# Fitting a helical minibinder to DsbA

The starting design is a 74-residue minibinder that rests its second and third helices against a largely helical surface of the target, the disulfide bond formation protein DsbA from Streptomyces.

Target sequence: MSDSTPAAPVVLDIWCDLECPDCHLALSDVHALRARYGDRVEVRLRHFPLDKHKHAYAAAQAAEEAAAQGKDWPYIEAVLARTDELARTGEPLLLDVARELDLDAEEFDTALIDGRHLLIVDADQAEGKAIGVTGTPTYVVGDERLDGGKSQDGLRERIEEIIDRLLAERG

Starting binder sequence: SSERIDEALEMMDELFEELVEGLPPSNEEGIEELRRLRDPYRRYVEKLEEISESQVEMIKSTFRRLFNRIKRKQ

In silico complex, binder last:
């Protein structure tokens, strides 16, 4: 293999609501895509709290605080595994997950009060609306927006086709 | 809409009054902490074009979380 200059990764944005069970189902695809492509693909979570999910906005801010403490994906995955509980209990679940991951609980509690992550969540949601996101999960890679959600045959295969094409074009 | 924004502002004022009534009047510092939270959040809401139920719930939870923290310290 030649030692050429590394190409930038293909970015896969996933617009998610952390109270959304369909976003939990998307995690298996995220894991598979990471295993297949490694560092050639960067999977990014973009916040899109839906109006109907009363705790989704707080959960998005909590995920940003977990990211600030170095545990973004472990936090995201733990919350998505418990969307029914988040819907029933709200912010107590968010703090329980932070404690389970050994995050700084005092700083976490303060971040949920002082609004330090409020604007990043707002910016993500505004960008999602501007590019036509209306539900979650929604995948964006290259110039394509792909509606996800409940089991859809062939969705991961289509994402892989787009990624493979983009990687070949950079090649 | 402006109607939902006005309703959210009224909700915030009512919640603030409820929480202040839940503290001893002698806890002047705790009451001031609640006021210092309310004012920036009111300004945030006033600038929104729309407000979602998720944002309203987040604001309610934030005020109640501060209230509980104040009670633990008194």

At the beginning of helix 3, the binder's Ser54 hydrogen-bonds to the target backbone at His53 and Tyr57. Farther along, its Met58 lies against target Tyr57 and Leu118, and its Arg65 and Arg69 form salt bridges with target Asp109. Helix 2 adds hydrogen bonds through Tyr41 and Tyr44.

All structures here, and all verdicts on binding, are computed rather than measured. Each mutant is made from the best design so far, the incumbent, and compared with it.

## Along helix 3

Is the R65F mutant predicted to bind the target more strongly? No, it appears to bind far more weakly, and the starting design stays.

The binder's Arg65 forms salt bridges with target Glu91 and Asp109 while leaning on Ile113. Phenylalanine touches target Glu91, Leu112 and Ile113 but has no charge to offer the acids, a likely reason for the drop. The binder also shifts, losing hydrogen bonds from its Ser54 and Arg69.

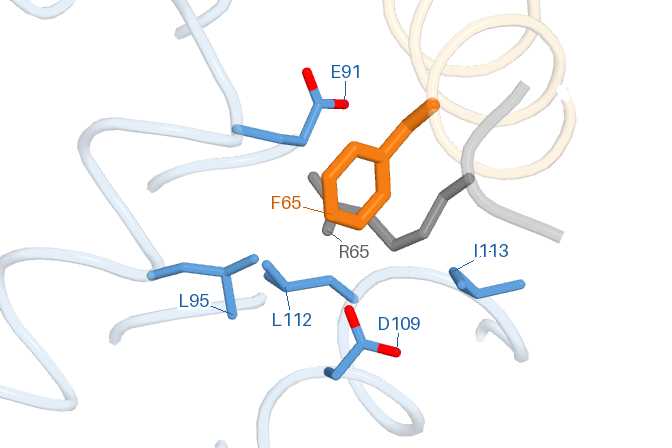
R65F is shown with the old side chain in gray, the new one in orange, and target residues, including Glu91, Asp109 and Ile113, in blue. Dashes in these pictures mark polar contacts in a single prediction; the text goes by what most predictions agree on, which may be fewer bonds.

Does T62A weaken the interaction between binder and target? No, the modelled interaction tightens, and this mutant becomes the incumbent.

The binder's Thr62 hydrogen-bonds to the backbone of target Leu112 and touches Ile113. Alanine keeps only the latter contact, and the binder's Arg65 and Leu66 lose some packing too. These losses do not explain the gain, though a small nonpolar side chain may simply sit more comfortably here.

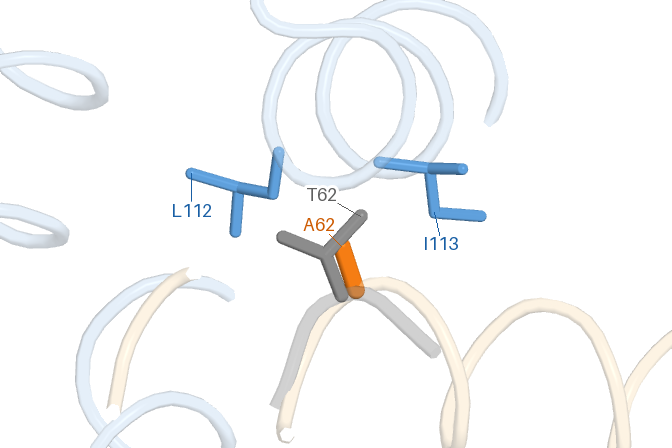
T62A is shown beside target Leu112 and Ile113.

How does a mutant with A62G and R69K bind compared with the incumbent? It is predicted to bind more weakly, so neither substitution is kept.

Without alanine's methyl group, binder position 62 only grazes target Ile113, and glycine tends to loosen a helix. Near the helix's end, Lys69 preserves the salt bridge to target Asp109 but lacks arginine's hydrogen bond to Thr110. Either loss could outweigh the packing gained by the binder's Tyr41, Tyr44 and Met58.

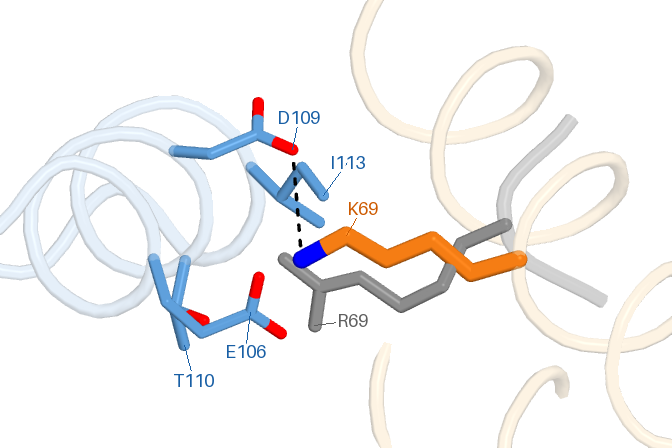
R69K is shown with target Glu106, Asp109, Thr110 and Ile113.

Is S54L with E57Q an upgrade? No, it is computed to be a large downgrade, and the incumbent stands.

The binder's Ser54 uses its hydroxyl to bond to the target backbone at His53 and Tyr57. Leucine cannot do this and lies against target Asp51 and Lys54 instead. Binder position 57 loses its contact with target Lys54, and the backbone of binder Glu53 releases target Asp51. The missing hydroxyl is a plausible cause, although the substitutions are not separated here.

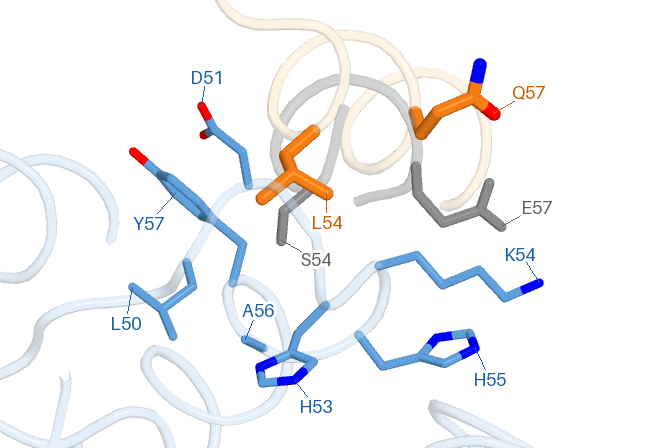
S54L and E57Q are shown near target Asp51, His53, Lys54 and Tyr57.

## The margins of the interface

How would you describe the impact of N27D with S61G on predicted binding? Positive, most likely, and both substitutions join the incumbent.

Binder position 27 sits in a loop and makes no lasting target contact as either residue. In helix 3, Ser61 hydrogen-bonds to target Glu91, which glycine hardly reaches, while the binder's Leu66 regains contact with target Ile113. Perhaps the helix settles better without the side chain, but neither substitution can take the credit alone.

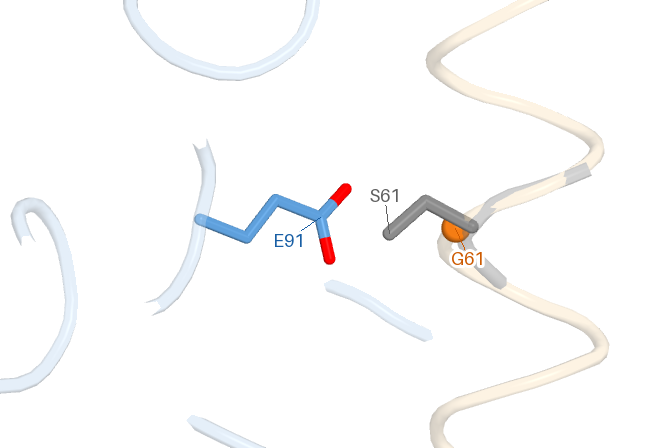
S61G is shown opposite target Glu91.

Is the K71L mutant predicted to bind more strongly? No, it appears comparable, and Lys71 stays.

This binder position lies late in helix 3, where neither lysine nor leucine steadily engages the target. A more hydrophobic side chain presumably gains little with no target surface to cover.

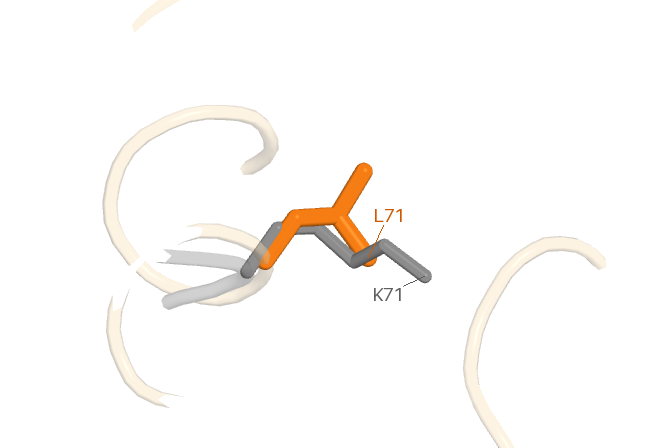
K71L is shown with no target residue near enough to draw.

## The central patch and neighboring acids

Does P40F with M58Y weaken the interaction? No, it is predicted to tighten, and this pair is carried forward.

In binder helix 2, Pro40 has no regular contact with the target, whereas phenylalanine reaches target Gly115 and Leu118. In helix 3, Tyr58 retains methionine's contacts with target Tyr57, Gln61 and Leu118 and adds Ala58 and Leu112. The rings probably fill this patch more completely, and removing proline may steady helix 2. Their separate contributions are unknown.

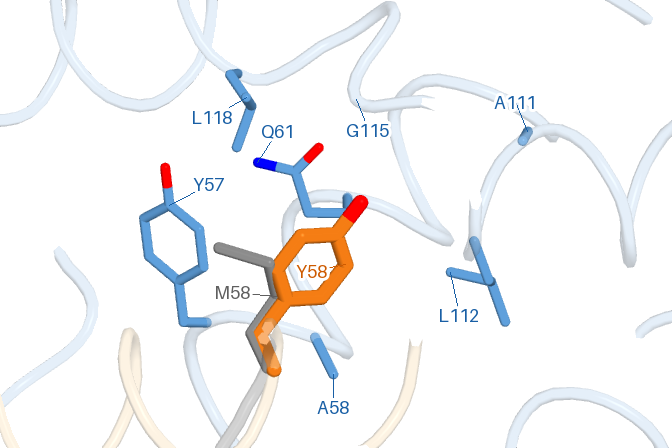
M58Y is shown among target Tyr57, Ala58, Gln61, Leu112 and Leu118.

How does the R65E mutant compare with the incumbent? Its computed binding is weaker, so arginine remains.

The binder's Arg65 now lies along target Leu95, Leu112 and Ile113 while pairing with Glu91 and Asp109. Glutamate loses both salt bridges and the leucine contacts, and brings a negative charge close to target Asp109. A new hydrogen bond from binder Tyr58 to the backbone of target Leu112 apparently cannot compensate.

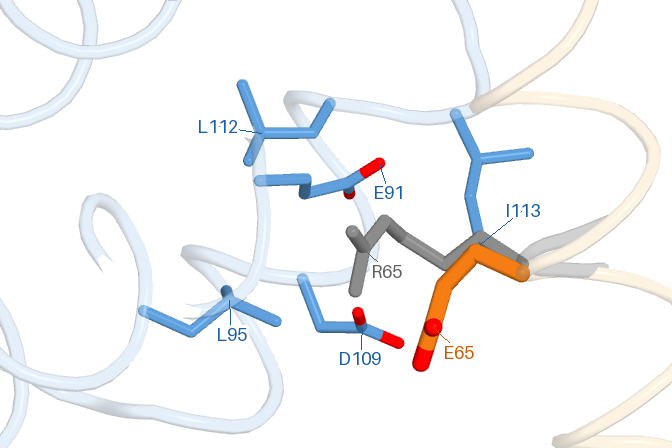
R65E is shown with target Glu91, Leu95, Asp109, Leu112 and Ile113.

Is Y44F with Y58F an upgrade? No, the prediction is more of a sidegrade, and both tyrosines stay.

Each substitution removes a hydroxyl and leaves the ring. In binder helix 2, position 44 loses hydrogen bonds to target Tyr57 and Asp122 but still rests against Leu118 and Asp122. The binder's Phe58 touches the same residues as tyrosine does, and its Ser54 gains contact with target Lys54. This suggests that the rings matter more than their hydroxyls.

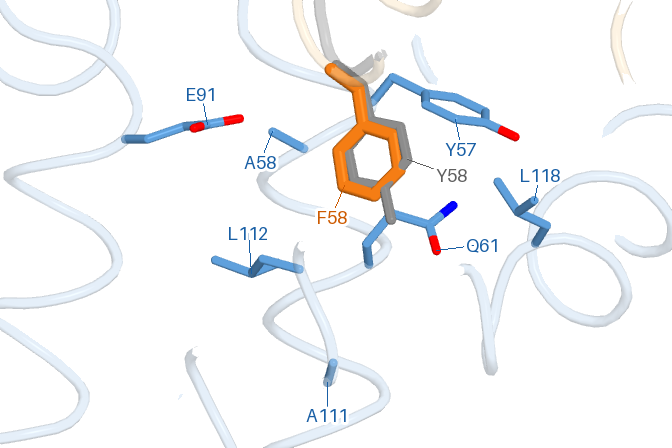
Y58F is shown amid target Tyr57, Ala58, Gln61, Leu112 and Leu118.

What impact do Y44M and Y58I together have on predicted binding? Strongly negative, most likely, and the incumbent is unchanged.

The binder's tyrosines both lie against target Leu118, and here they give way to flexible methionine and branched isoleucine. The mutant cannot be placed reliably on the target, so there are no new contacts to interpret. Since phenylalanines are tolerated, a reasonable inference is that at least one of these positions needs a ring in this design.

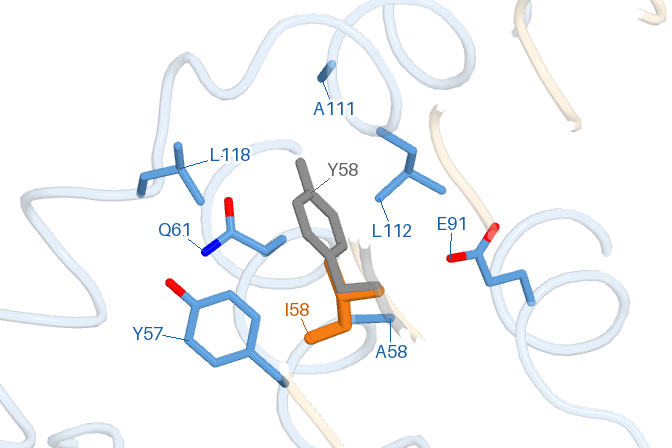
Y58I is shown laid onto the earlier design's pose, near target Tyr57, Gln61, Leu112 and Leu118.

## Facing the target loop around Asp51

Is a mutant with R4E and E57L predicted to bind more strongly? No, it appears comparable, and it is not adopted.

In binder helix 1, Arg4 forms a salt bridge with target Asp51 that glutamate cannot make. The binder's Ser52 and Glu53 also lose hold of that aspartate. Meanwhile, its Leu57 keeps glutamate's contact with target Lys54 and adds His55. The effects might cancel, or both might be small.

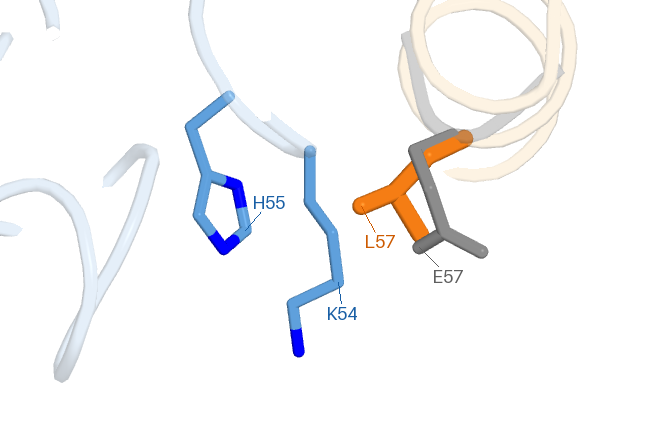
E57L is shown beside target Lys54 and His55.

Does R4E alone weaken the interaction? No, the modelled interaction is essentially unaffected, and the incumbent keeps Arg4.

Target Asp51 again loses its salt bridge and its hydrogen bond to the backbone of binder Glu53. Those contacts seem dispensable, perhaps because water can replace them. It follows that E57L probably has little loss to offset in the previous mutant.

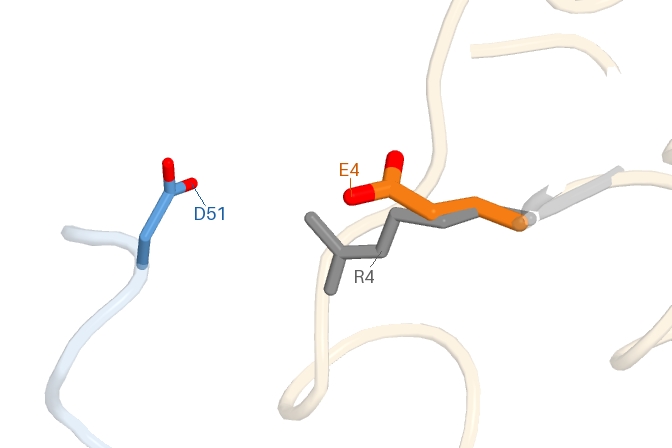
R4E is shown with target Asp51.

## Where helices 2 and 3 meet the target

How does a mutant with Y41H and R65A bind relative to the incumbent? It is expected to bind more weakly, and both substitutions are dropped.

The binder's Tyr41 hydrogen-bonds to the target backbone at Ile113 and Gly115 and touches Leu118. The shorter histidine merely brushes this surface. The binder's Ala65 keeps contact only with target Ile113, giving up both salt bridges. Either change could be responsible, and new bonds from binder Tyr58 to the target backbone do not rescue the pair.

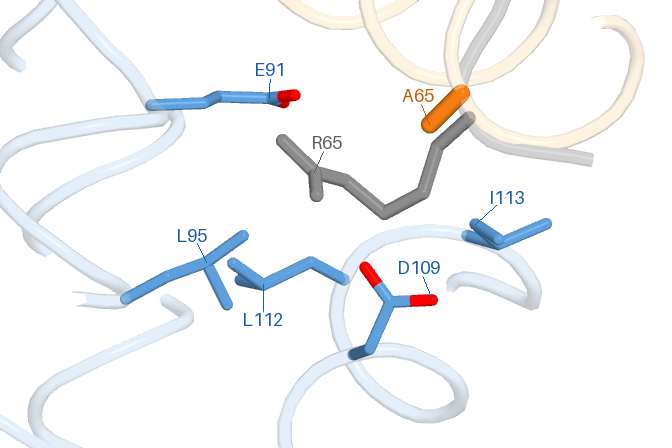
R65A is shown facing target Glu91, Asp109 and Ile113.

Is S54H an upgrade? No, it is a predicted downgrade, so serine stays.

In the incumbent, Ser54 hydrogen-bonds to the target backbone at His53, Lys54, Ala56 and Tyr57. Histidine trades this network for packing against target Pro49, Leu50, Asp51 and Tyr57, while the binder's Arg4, Ser52 and Glu53 lose their contacts with target Asp51. Together with the leucine mutant, this suggests that the site suits a small hydroxyl better than a bulky group, even a polar one.

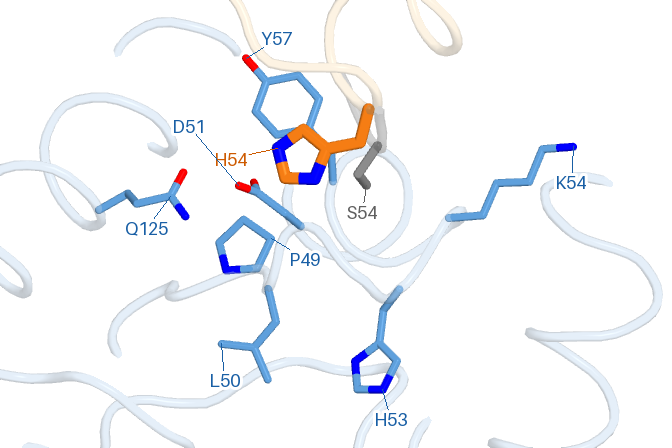
S54H is shown near target Pro49, Leu50, Asp51, His53, Lys54 and Tyr57.

How would you describe the impact of Y41R with G61N on computed binding? Negative, most likely, and neither is retained.

The binder's Arg41 still bonds to the backbone of target Ile113 but loses tyrosine's contacts with Gly115 and Leu118. Its helix 2 neighbors Leu37 and Phe40 lose their packing as well, although Tyr58 gains bonds to the target backbone. The binder's Asn61 presses against target Glu91, which glycine only skims. A loosened helix 2 or crowding at position 61 could each account for the result.

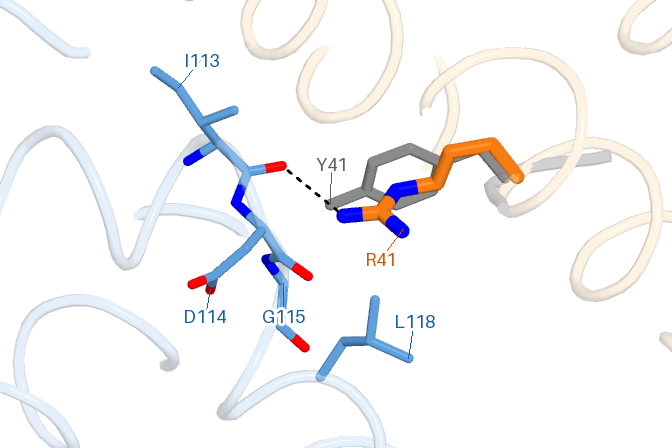
Y41R is shown with target Ile113, Asp114, Gly115 and Leu118.

## The whole interface

The best design carries N27D, P40F, M58Y, S61G and T62A. It is predicted to bind far better than the starting design, and its interface is modelled with confidence.

Final binder sequence: SSERIDEALEMMDELFEELVEGLPPSDEEGIEELRRLRDFYRRYVEKLEEISESQVEYIKGAFRRLFNRIKRKQ

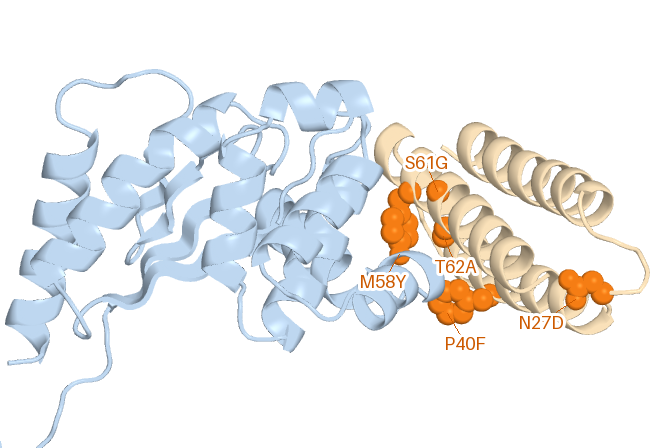
The final complex is shown with the target in pale blue, the binder in pale orange, and side chains that differ from the start as orange spheres.

The predictions favor a binder with serine at position 54 to meet the target backbone, aromatic rings at 44 and 58 around target Leu118, and arginine at 65 to pair with target Glu91 and Asp109. At binder position 62, they prefer alanine to threonine against target Ile113. The binder's Phe40, Tyr41, Gly61 and Arg69 also look favorable, though the evidence comes only from paired substitutions.

They disfavor bulk at binder position 54, loss of the positive charge at 65, and replacing both rings at 44 and 58 with nonaromatic side chains. They are largely indifferent to the hydroxyls on those rings and to the substitutions tried at binder positions 4 and 71.